User: A lysine near the end of the target's last helix sits amid this antibody Fv's loops. The target is a pyruvate:ferredoxin oxidoreductase core domain-containing protein from a Thermoprotei archaeon.

Target sequence: MVMLTWGSVKGPALEALRILRDEGITIGLVHVMWLSPFPANILRDILRGKRIILLENNKTGLFNSLLREHLFIDAHYKILKYDGRPFYPEEIVEEVKKVV

Starting Fv: VH: EVQLVESGGGLVQPGGSLRLSCAASGFTVSDYLMVWVRQAPGKGLEWVAFIKILGGATYYADTMKGRFTISRDNSKNTLYLQMNSLRAEDTAVYYCTRKPSIGDPEGVWGQGTLVTVSS VL: DIQMTQSPSSLSASVGDRVTITCSASSSVYNVYWYQQKPGKSPKPWIYRTSNLQSGVPSRFSGSGSGTDFTLTISSLQPEDFATYYCQHKSSTSFTFGQGTKVEIK

The predicted pose of the binder on its target:
């Protein structure tokens, strides 16, 4: 299982995954540095056979839309924050604990 | 509109069985953490069971001792609680509830269904 | 499972009073959730992630705390605030409520 991120979410995501690992929950991080040109071939290989939790601070869900367009996949769970507020590690931890 | 409606409560004898249903509208049950919570008359809230979003792993309060089974039917958008070997202390109003998420902070509760276990 | 202990179990207060309800966890937790319940009604989500008010919750309510100790505070009690308040924590494997605090009119 991997958490898929882009943009400013990397820091909070890393902290959340560290907290989860200390509690016995291990999730890999896949952080994308850029969405254009979309790194379809690299992501297809990295994501093959994995369950995906998408973490995105974007009202439109831009990264999920690009996954659908280029890879023809959906994230298995999406943590989307619409209000413009940053993610905090604690709320990511709580979301993951509902999922897995 | 987002709504949860419990049904299937009623009077049952000790040792009996009952299946509760929770019909959801306005959202997809498999996208949320779904929880059964009960409240005995004059008592506090007690969680019964929950089902996780991915993979559908189920967890139960220790007091249920493997007597209850939570499940969901995604084709019917419905949550279930199968209750077996019922005891007088299982008498309660049973609620289903949807735990809030980051992207959807509003929690939703049903109005509850009464289960009475009495000889 | 983590045990959640509320204090007091009940309290009697006048309109305009400042009311504080505490919730203590048996081991350290990141966040608690608060619910309001009126007699004969379903519980209402009230405060999420320790300090965030649910939509429609009056600003006289606040939540705070960390580690094992959390509080719900009503700065100036109003007639509609008489209810039972529950704190709650979810781990990966449990969904635990406190025993509740009943707030009554004096």
């Amino acid at each position: 299982m991997v958490m898929l991120t882009w943009g400013s979410v990397k820091g909070p995501a890393l902290e959340a995954l560290r907290i989860l690992r200390d509690e016995g929950i291990t999730i890999g991080l896949v952080h994308v540095m850029w969405l254009s040109p979309f790194p379809a071939n690299i992501l297809r290989d990295i994501l093959r056979g994995k369950r995906i939790i998408l973490l995105e601070n974007n009202k439109t869900g831009l990264f999920n839309s690009l996954l659908r367009e280029h890879l023809f996949i959906d994230a298995h769970y999406k943590i989307l924050k619409y209000d413009g507020r940053p993610f905090y590690p604690e709320e990511i931890v709580e979301e993951v604990k509902k999922v897995v | 509109e987002v709504q949860l409606v419990e049904s299937g409560g009623g009077l049952v004898q000790p040792g009996g069985s009952l299946r509760l249903s929770c019909a959801a509208s306005g959202f997809t049950v498999s996208d949320y953490l779904m929880v059964w919570v009960r409240q005995a008359p004059g008592k506090g809230l007690e969680w019964v069971a929950f089902i996780k979003i991915l993979g559908g792993a189920t967890y139960y309060a220790d007091t249920m001792k493997g007597r209850f089974t939570i499940s969901r039917d995604n084709s019917k958008n419905t949550l279930y609680l199968q209750m077996n070997s019922l005891r007088a202390e299982d008498t309660a109003v049973y609620y289903c509830t949807r735990k809030p998420s980051i992207g959807d902070p509003e929690g939703v509760w049903g109005q509850g269904t009464l289960v009475t276990v009495s000889s | 499972d983590i045990q959640m202990t509320q204090s007091p179990s009940s309290l009697s207060a006048s309109v305009g009073d400042r009311v504080t309800i505490t919730c203590s966890a048996s081991s350290s937790v990141y966040n608690v959730y608060w619910y309001q319940q009126k007699p004969g009604k379903s519980p209402k989500p009230w405060i999420y992630r320790t300090s965030n008010l649910q939509s429609g919750v009056p600003s006289r309510f606040s939540g705070s705390g960390s580690g094992t100790d959390f509080t719900l505070t009503i700065s100036s009690l109003q007639p509609e605030d008489f209810a039972t308040y529950y704190c709650q924590h979810k781990s990966s494997t449990s969904f635990t409520f406190g025993q509740g605090t009943k707030v009554e009119i004096k």

What surrounds that lysine?

Advisor: It is K98, flanked by K97 and V99, with E91, E94 and E95 earlier in the helix and Y77 on a nearby strand. Target residues have no prefix; H: and L: mark the heavy and light chains, each numbered sequentially. All structures and binding effects here are predictions, not measurements. Each candidate is compared with the reference, the best design so far.

User: Hypothetically, would H:L54F with L:S92R make binding worse or better?

Advisor: Worse, by prediction. H:L54 nestles against H76, Y77 and V99, while L:S92 grazes I25 and K97. The candidate has no reliable pose, and neither swap can be singled out.

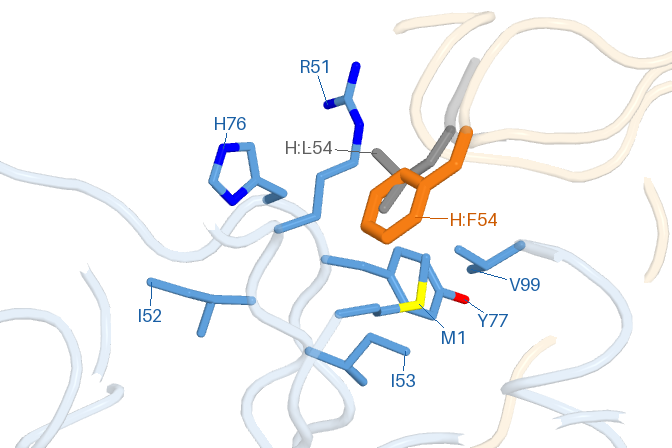
H:L54F near H76, Y77 and V99, with the old side chain gray, the new orange and target residues blue. The close-ups each come from a single predicted structure, whose polar contacts are dashed; a bond that most other predictions lack is treated as absent in the text.

User: In what direction, if any, would L:S92N alone move binding?

Advisor: Upward, as modelled. The longer asparagine rests against K97, and H:G103 gains a backbone hydrogen bond with L80. This becomes the reference.

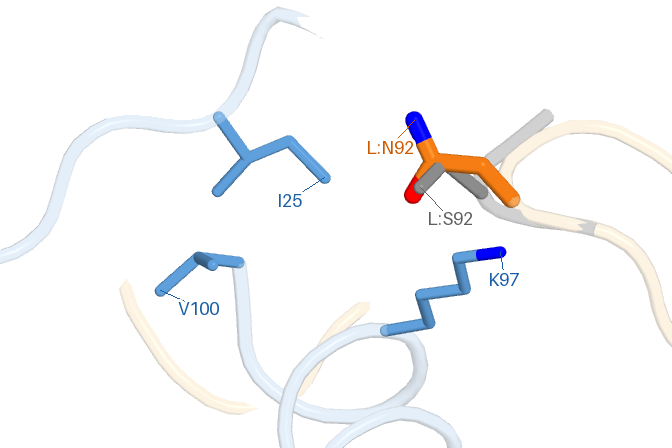
L:S92N near I25, K97 and V100.

User: Is H:S101R an upgrade?

Advisor: No, more of a predicted sidegrade. Serine only skims the target, whereas arginine hydrogen-bonds to Y77 and the K78 backbone. Losses elsewhere, including H:L54's backbone bond with V99, may cancel the gain. The reference stands.

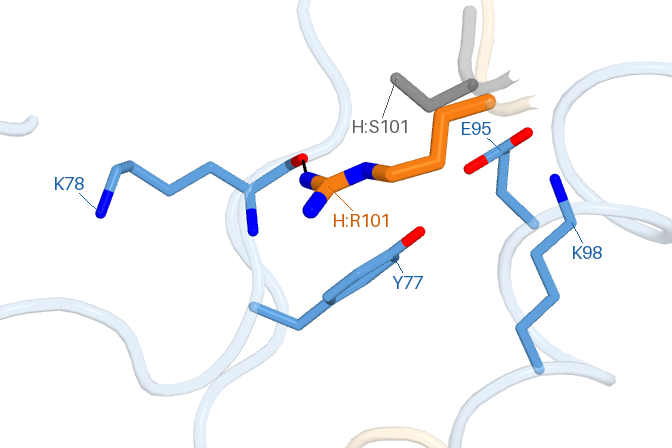
H:S101R near Y77, K78, E95 and K98.

User: Would H:L54I make binding worse or better?

Advisor: Far worse, the prediction says, with no dependable pose. Isoleucine branches next to the backbone, which may disturb leucine's fit and its backbone bond with V99.

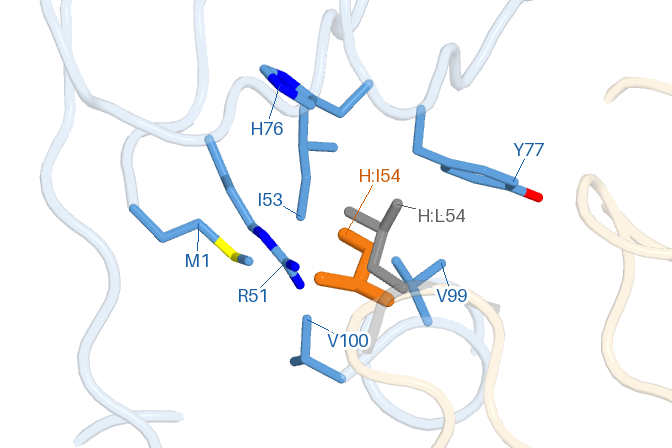
H:L54I laid onto the earlier design's pose, near H76, Y77 and V99.

User: Which way would H:S101R, H:I102L and L:K90Y together move binding?

Advisor: Upward, in the model. Arginine again reaches Y77 and K78. In CDR-H3, leucine keeps isoleucine's contacts with F87, E91 and E95 but leaves I79 and K81. L:Y90 retains the hydrogen bond to K97's backbone and lies against both K97 and K98, perhaps helped by removing a positive charge beside them. No swap earns sole credit, and all enter the reference.

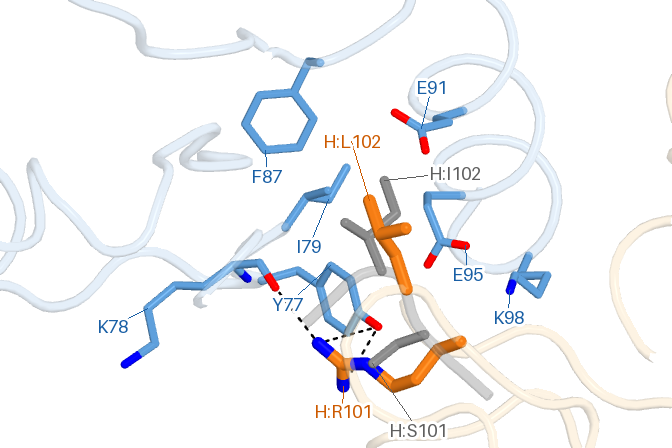
H:I102L and H:S101R near Y77, K78, F87, E91 and E95.

User: Is H:L102Y an upgrade?

Advisor: No, a large predicted downgrade. Tyrosine reaches I79 and L80 and hydrogen-bonds to K81, but L:N31 loses its hold on E94. The bulky ring may shift the Fv out of its fit.

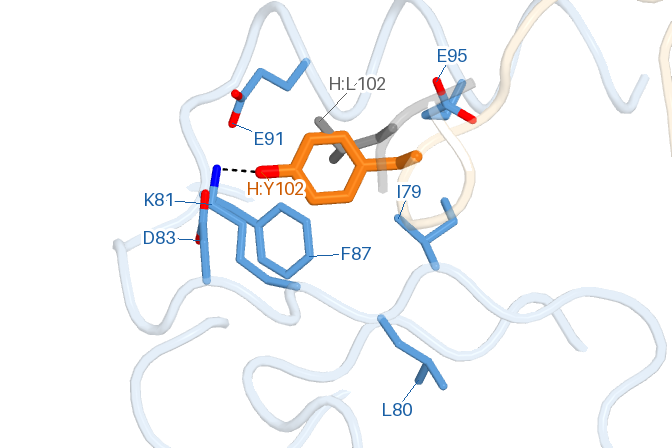
H:L102Y near I79, L80, K81 and F87.

User: Would L:R49Y leave binding worse or better?

Advisor: Worse, as computed. Tyrosine touches E91 and E94 and hydrogen-bonds to E95, but the arginine's salt bridge with E94 goes. This acidic face probably prefers a positive partner.

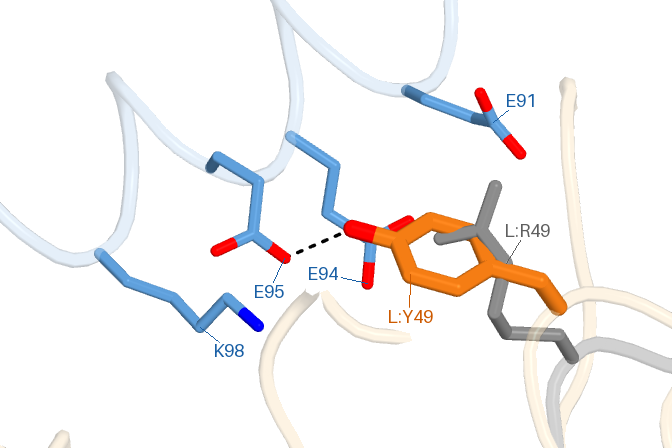
L:R49Y near E91, E94 and E95.

User: Where would L:Y90D move binding?

Advisor: Downward, by prediction. Although its charge complements the lysines, aspartate only brushes K98 and loses the bond to K97's backbone. Reach seems to matter more than charge here.

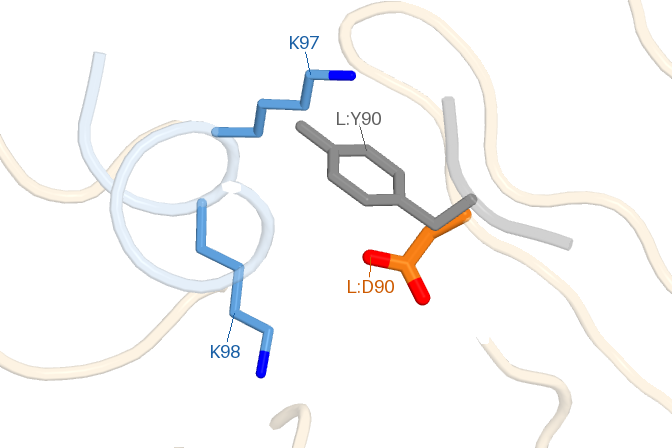
L:Y90D near K97 and K98.

User: Is H:I53F an upgrade?

Advisor: No, a steep downgrade in the model. Isoleucine fits among Y77, K98 and V99 and bonds backbone to backbone with K98. Phenylalanine yields no trustworthy pose, possibly because it is too large.

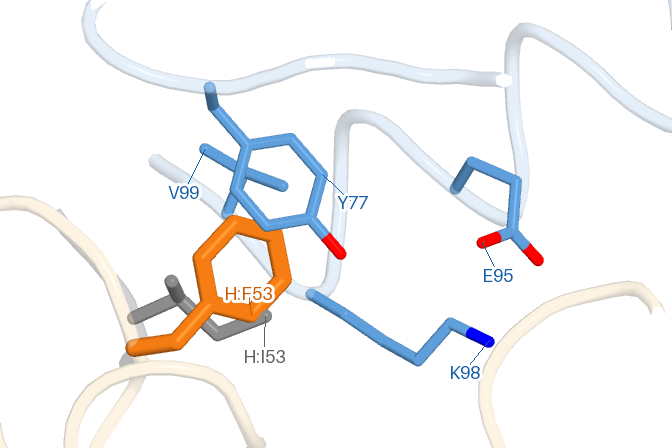
H:I53F laid onto the earlier design's pose, near Y77, K98 and V99.

User: Hypothetically, would H:P100F make binding worse or better?

Advisor: Neither, as predicted. Both residues hydrogen-bond to K98 through their backbone, and the ring adds no contact. The reference keeps proline.

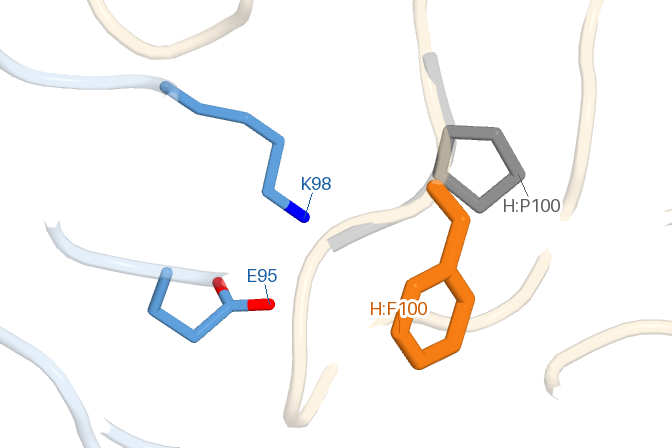
H:P100F near E95 and K98.

User: In what direction would H:L102H with L:Y30E move binding?

Advisor: Sharply downward, as modelled. Histidine bonds to L80's backbone but leaves E91. Glutamate forms a salt bridge with K97, yet gives up tyrosine's contacts with E90 and E94 and approaches the like-charged E23. L:R49's salt bridge also disappears. Either swap could be responsible.

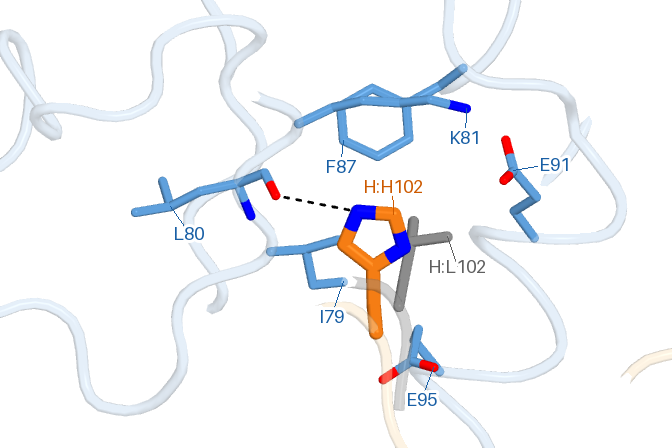
H:L102H near I79, L80, F87 and E95.

User: Is the combination of H:D31F, H:R101M and L:R49N an upgrade?

Advisor: No, a predicted downgrade. H:F31 only skims Y77, as aspartate does. Methionine trades the bonds to Y77 and K78 for contact with E95 and K98, and asparagine has no lasting contact. Losing the E94 salt bridge may contribute, though it is not isolated.

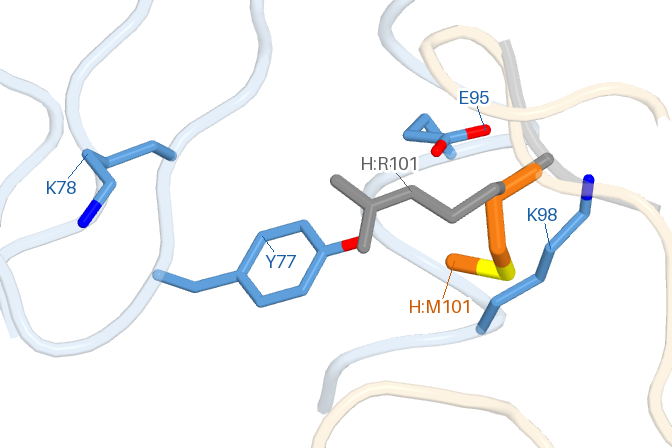
H:R101M near Y77, K78, E95 and K98.

User: Would H:L102N make binding worse or better?

Advisor: Far worse, as computed. Asparagine bonds to L80's backbone but abandons F87 and E91, and L:R49's salt bridge breaks. With the tyrosine and histidine results, this suggests that polar bonds cannot replace a snug aliphatic side chain here.

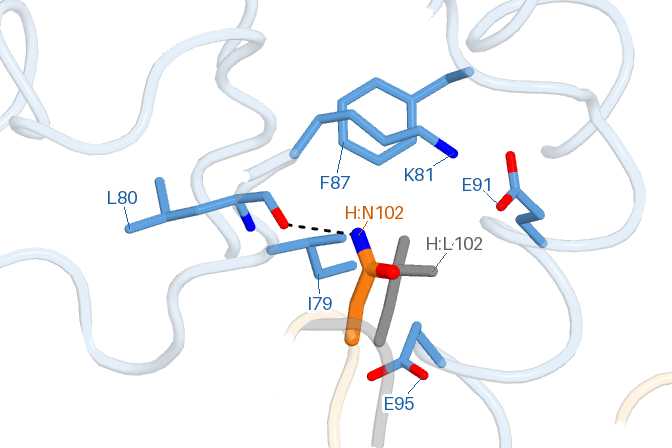
H:L102N near L80, F87, E91 and E95.

User: Which way would H:L33I, H:R101H and L:N92Y move binding?

Advisor: Far downward, by prediction. The original residues touch K98, Y77 and K97 respectively. The candidate has no credible pose, so contacts cannot explain the drop.

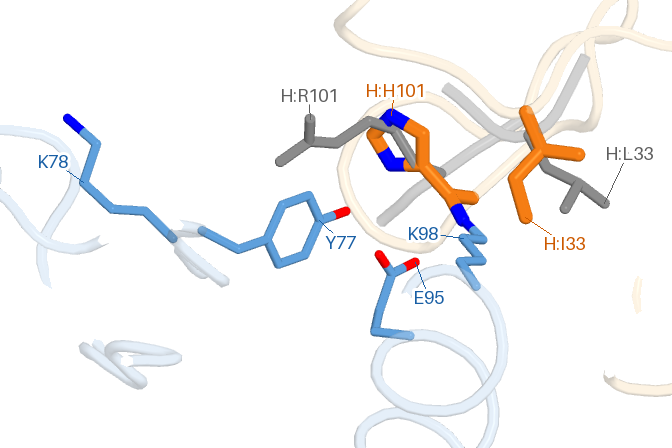
H:R101H and H:L33I near Y77, K78, E95 and K98.

User: Is H:G55D with H:R101S and L:Y90W an upgrade?

Advisor: No, a large modelled downgrade. Aspartate gains a salt bridge with R51, but serine surrenders the bonds to Y77 and K78. Tryptophan covers E94, K97 and K98 without bonding to K97's backbone. That bond is also missing with L:Y90D, though blame here remains uncertain.

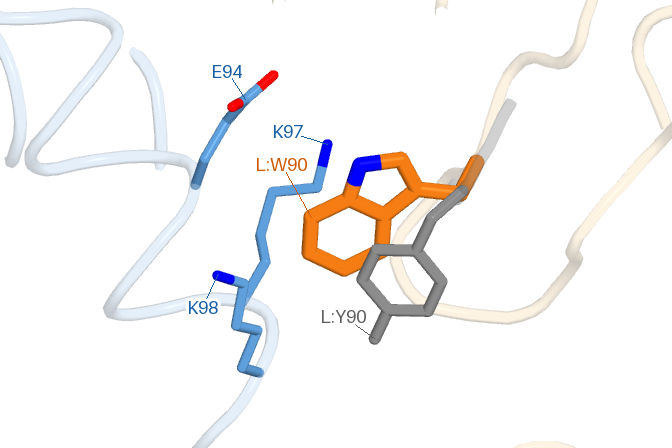
L:Y90W near E94, K97 and K98.

User: Would H:G55P with L:N92D make binding worse or better?

Advisor: Worse, the model says. Proline grazes R51 as glycine does, and aspartate still rests on K97. H:L54 loses Y77, perhaps because proline constrains CDR-H2, but the contacts explain little.

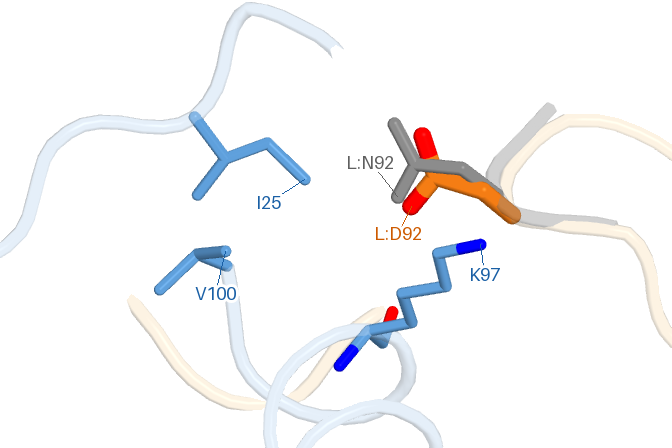
L:N92D near I25, K97 and V100.

User: In what direction would H:K99Y with H:R101T move binding?

Advisor: Upward, as predicted. Tyrosine keeps the contact with K98, plausibly easing repulsion between lysines. Threonine gives up arginine's hydrogen bonds and only skims the target, while H:G103 regains its backbone bond with L80. Their separate effects are unknown, and both join the reference.

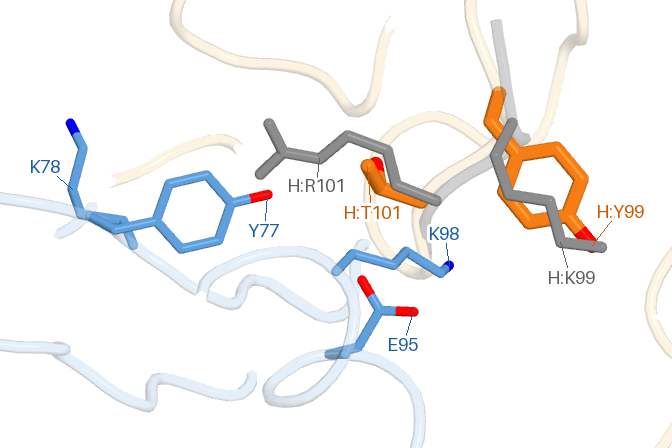
H:R101T and H:K99Y near Y77, K78, E95 and K98.

User: Which design comes out best overall?

Advisor: That last candidate, carrying H:K99Y, H:S101T, H:I102L, L:K90Y and L:S92N. It is predicted to bind far better than the start, with a confidently modelled interface.

Final Fv: VH: EVQLVESGGGLVQPGGSLRLSCAASGFTVSDYLMVWVRQAPGKGLEWVAFIKILGGATYYADTMKGRFTISRDNSKNTLYLQMNSLRAEDTAVYYCTRYPTLGDPEGVWGQGTLVTVSS VL: DIQMTQSPSSLSASVGDRVTITCSASSSVYNVYWYQQKPGKSPKPWIYRTSNLQSGVPSRFSGSGSGTDFTLTISSLQPEDFATYYCQHYSNTSFTFGQGTKVEIK

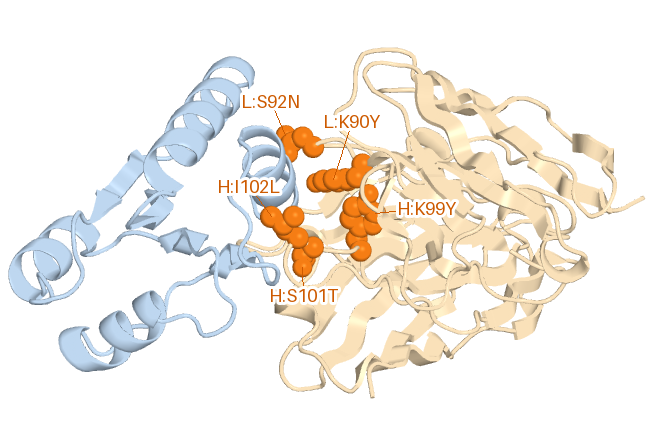
The final complex, with the target pale blue, the binder pale orange and side chains that differ from the start as orange spheres.

User: What does this target want from a binder?

Advisor: The predictions favor uncharged side chains around K97 and K98: H:L33, H:Y99, L:N92 and L:Y90, which also bonds to K97's backbone. H:K52 caps the helix end through the K97 and V100 backbones. Beside Y77 and V99, they favor the particular aliphatic shapes of H:I53 and H:L54, and against F87, leucine or isoleucine at H:102. The acidic face suits a positive L:R49, with L:Y30 and L:N31 alongside E94. H:100 and H:101 appear more tolerant.

The predictions discourage rings at H:53, isoleucine at H:54, bulky or polar residues at H:102, aspartate at L:90 and removing the charge at L:49. A new hydrogen bond or salt bridge is not expected to help if it costs the existing fit.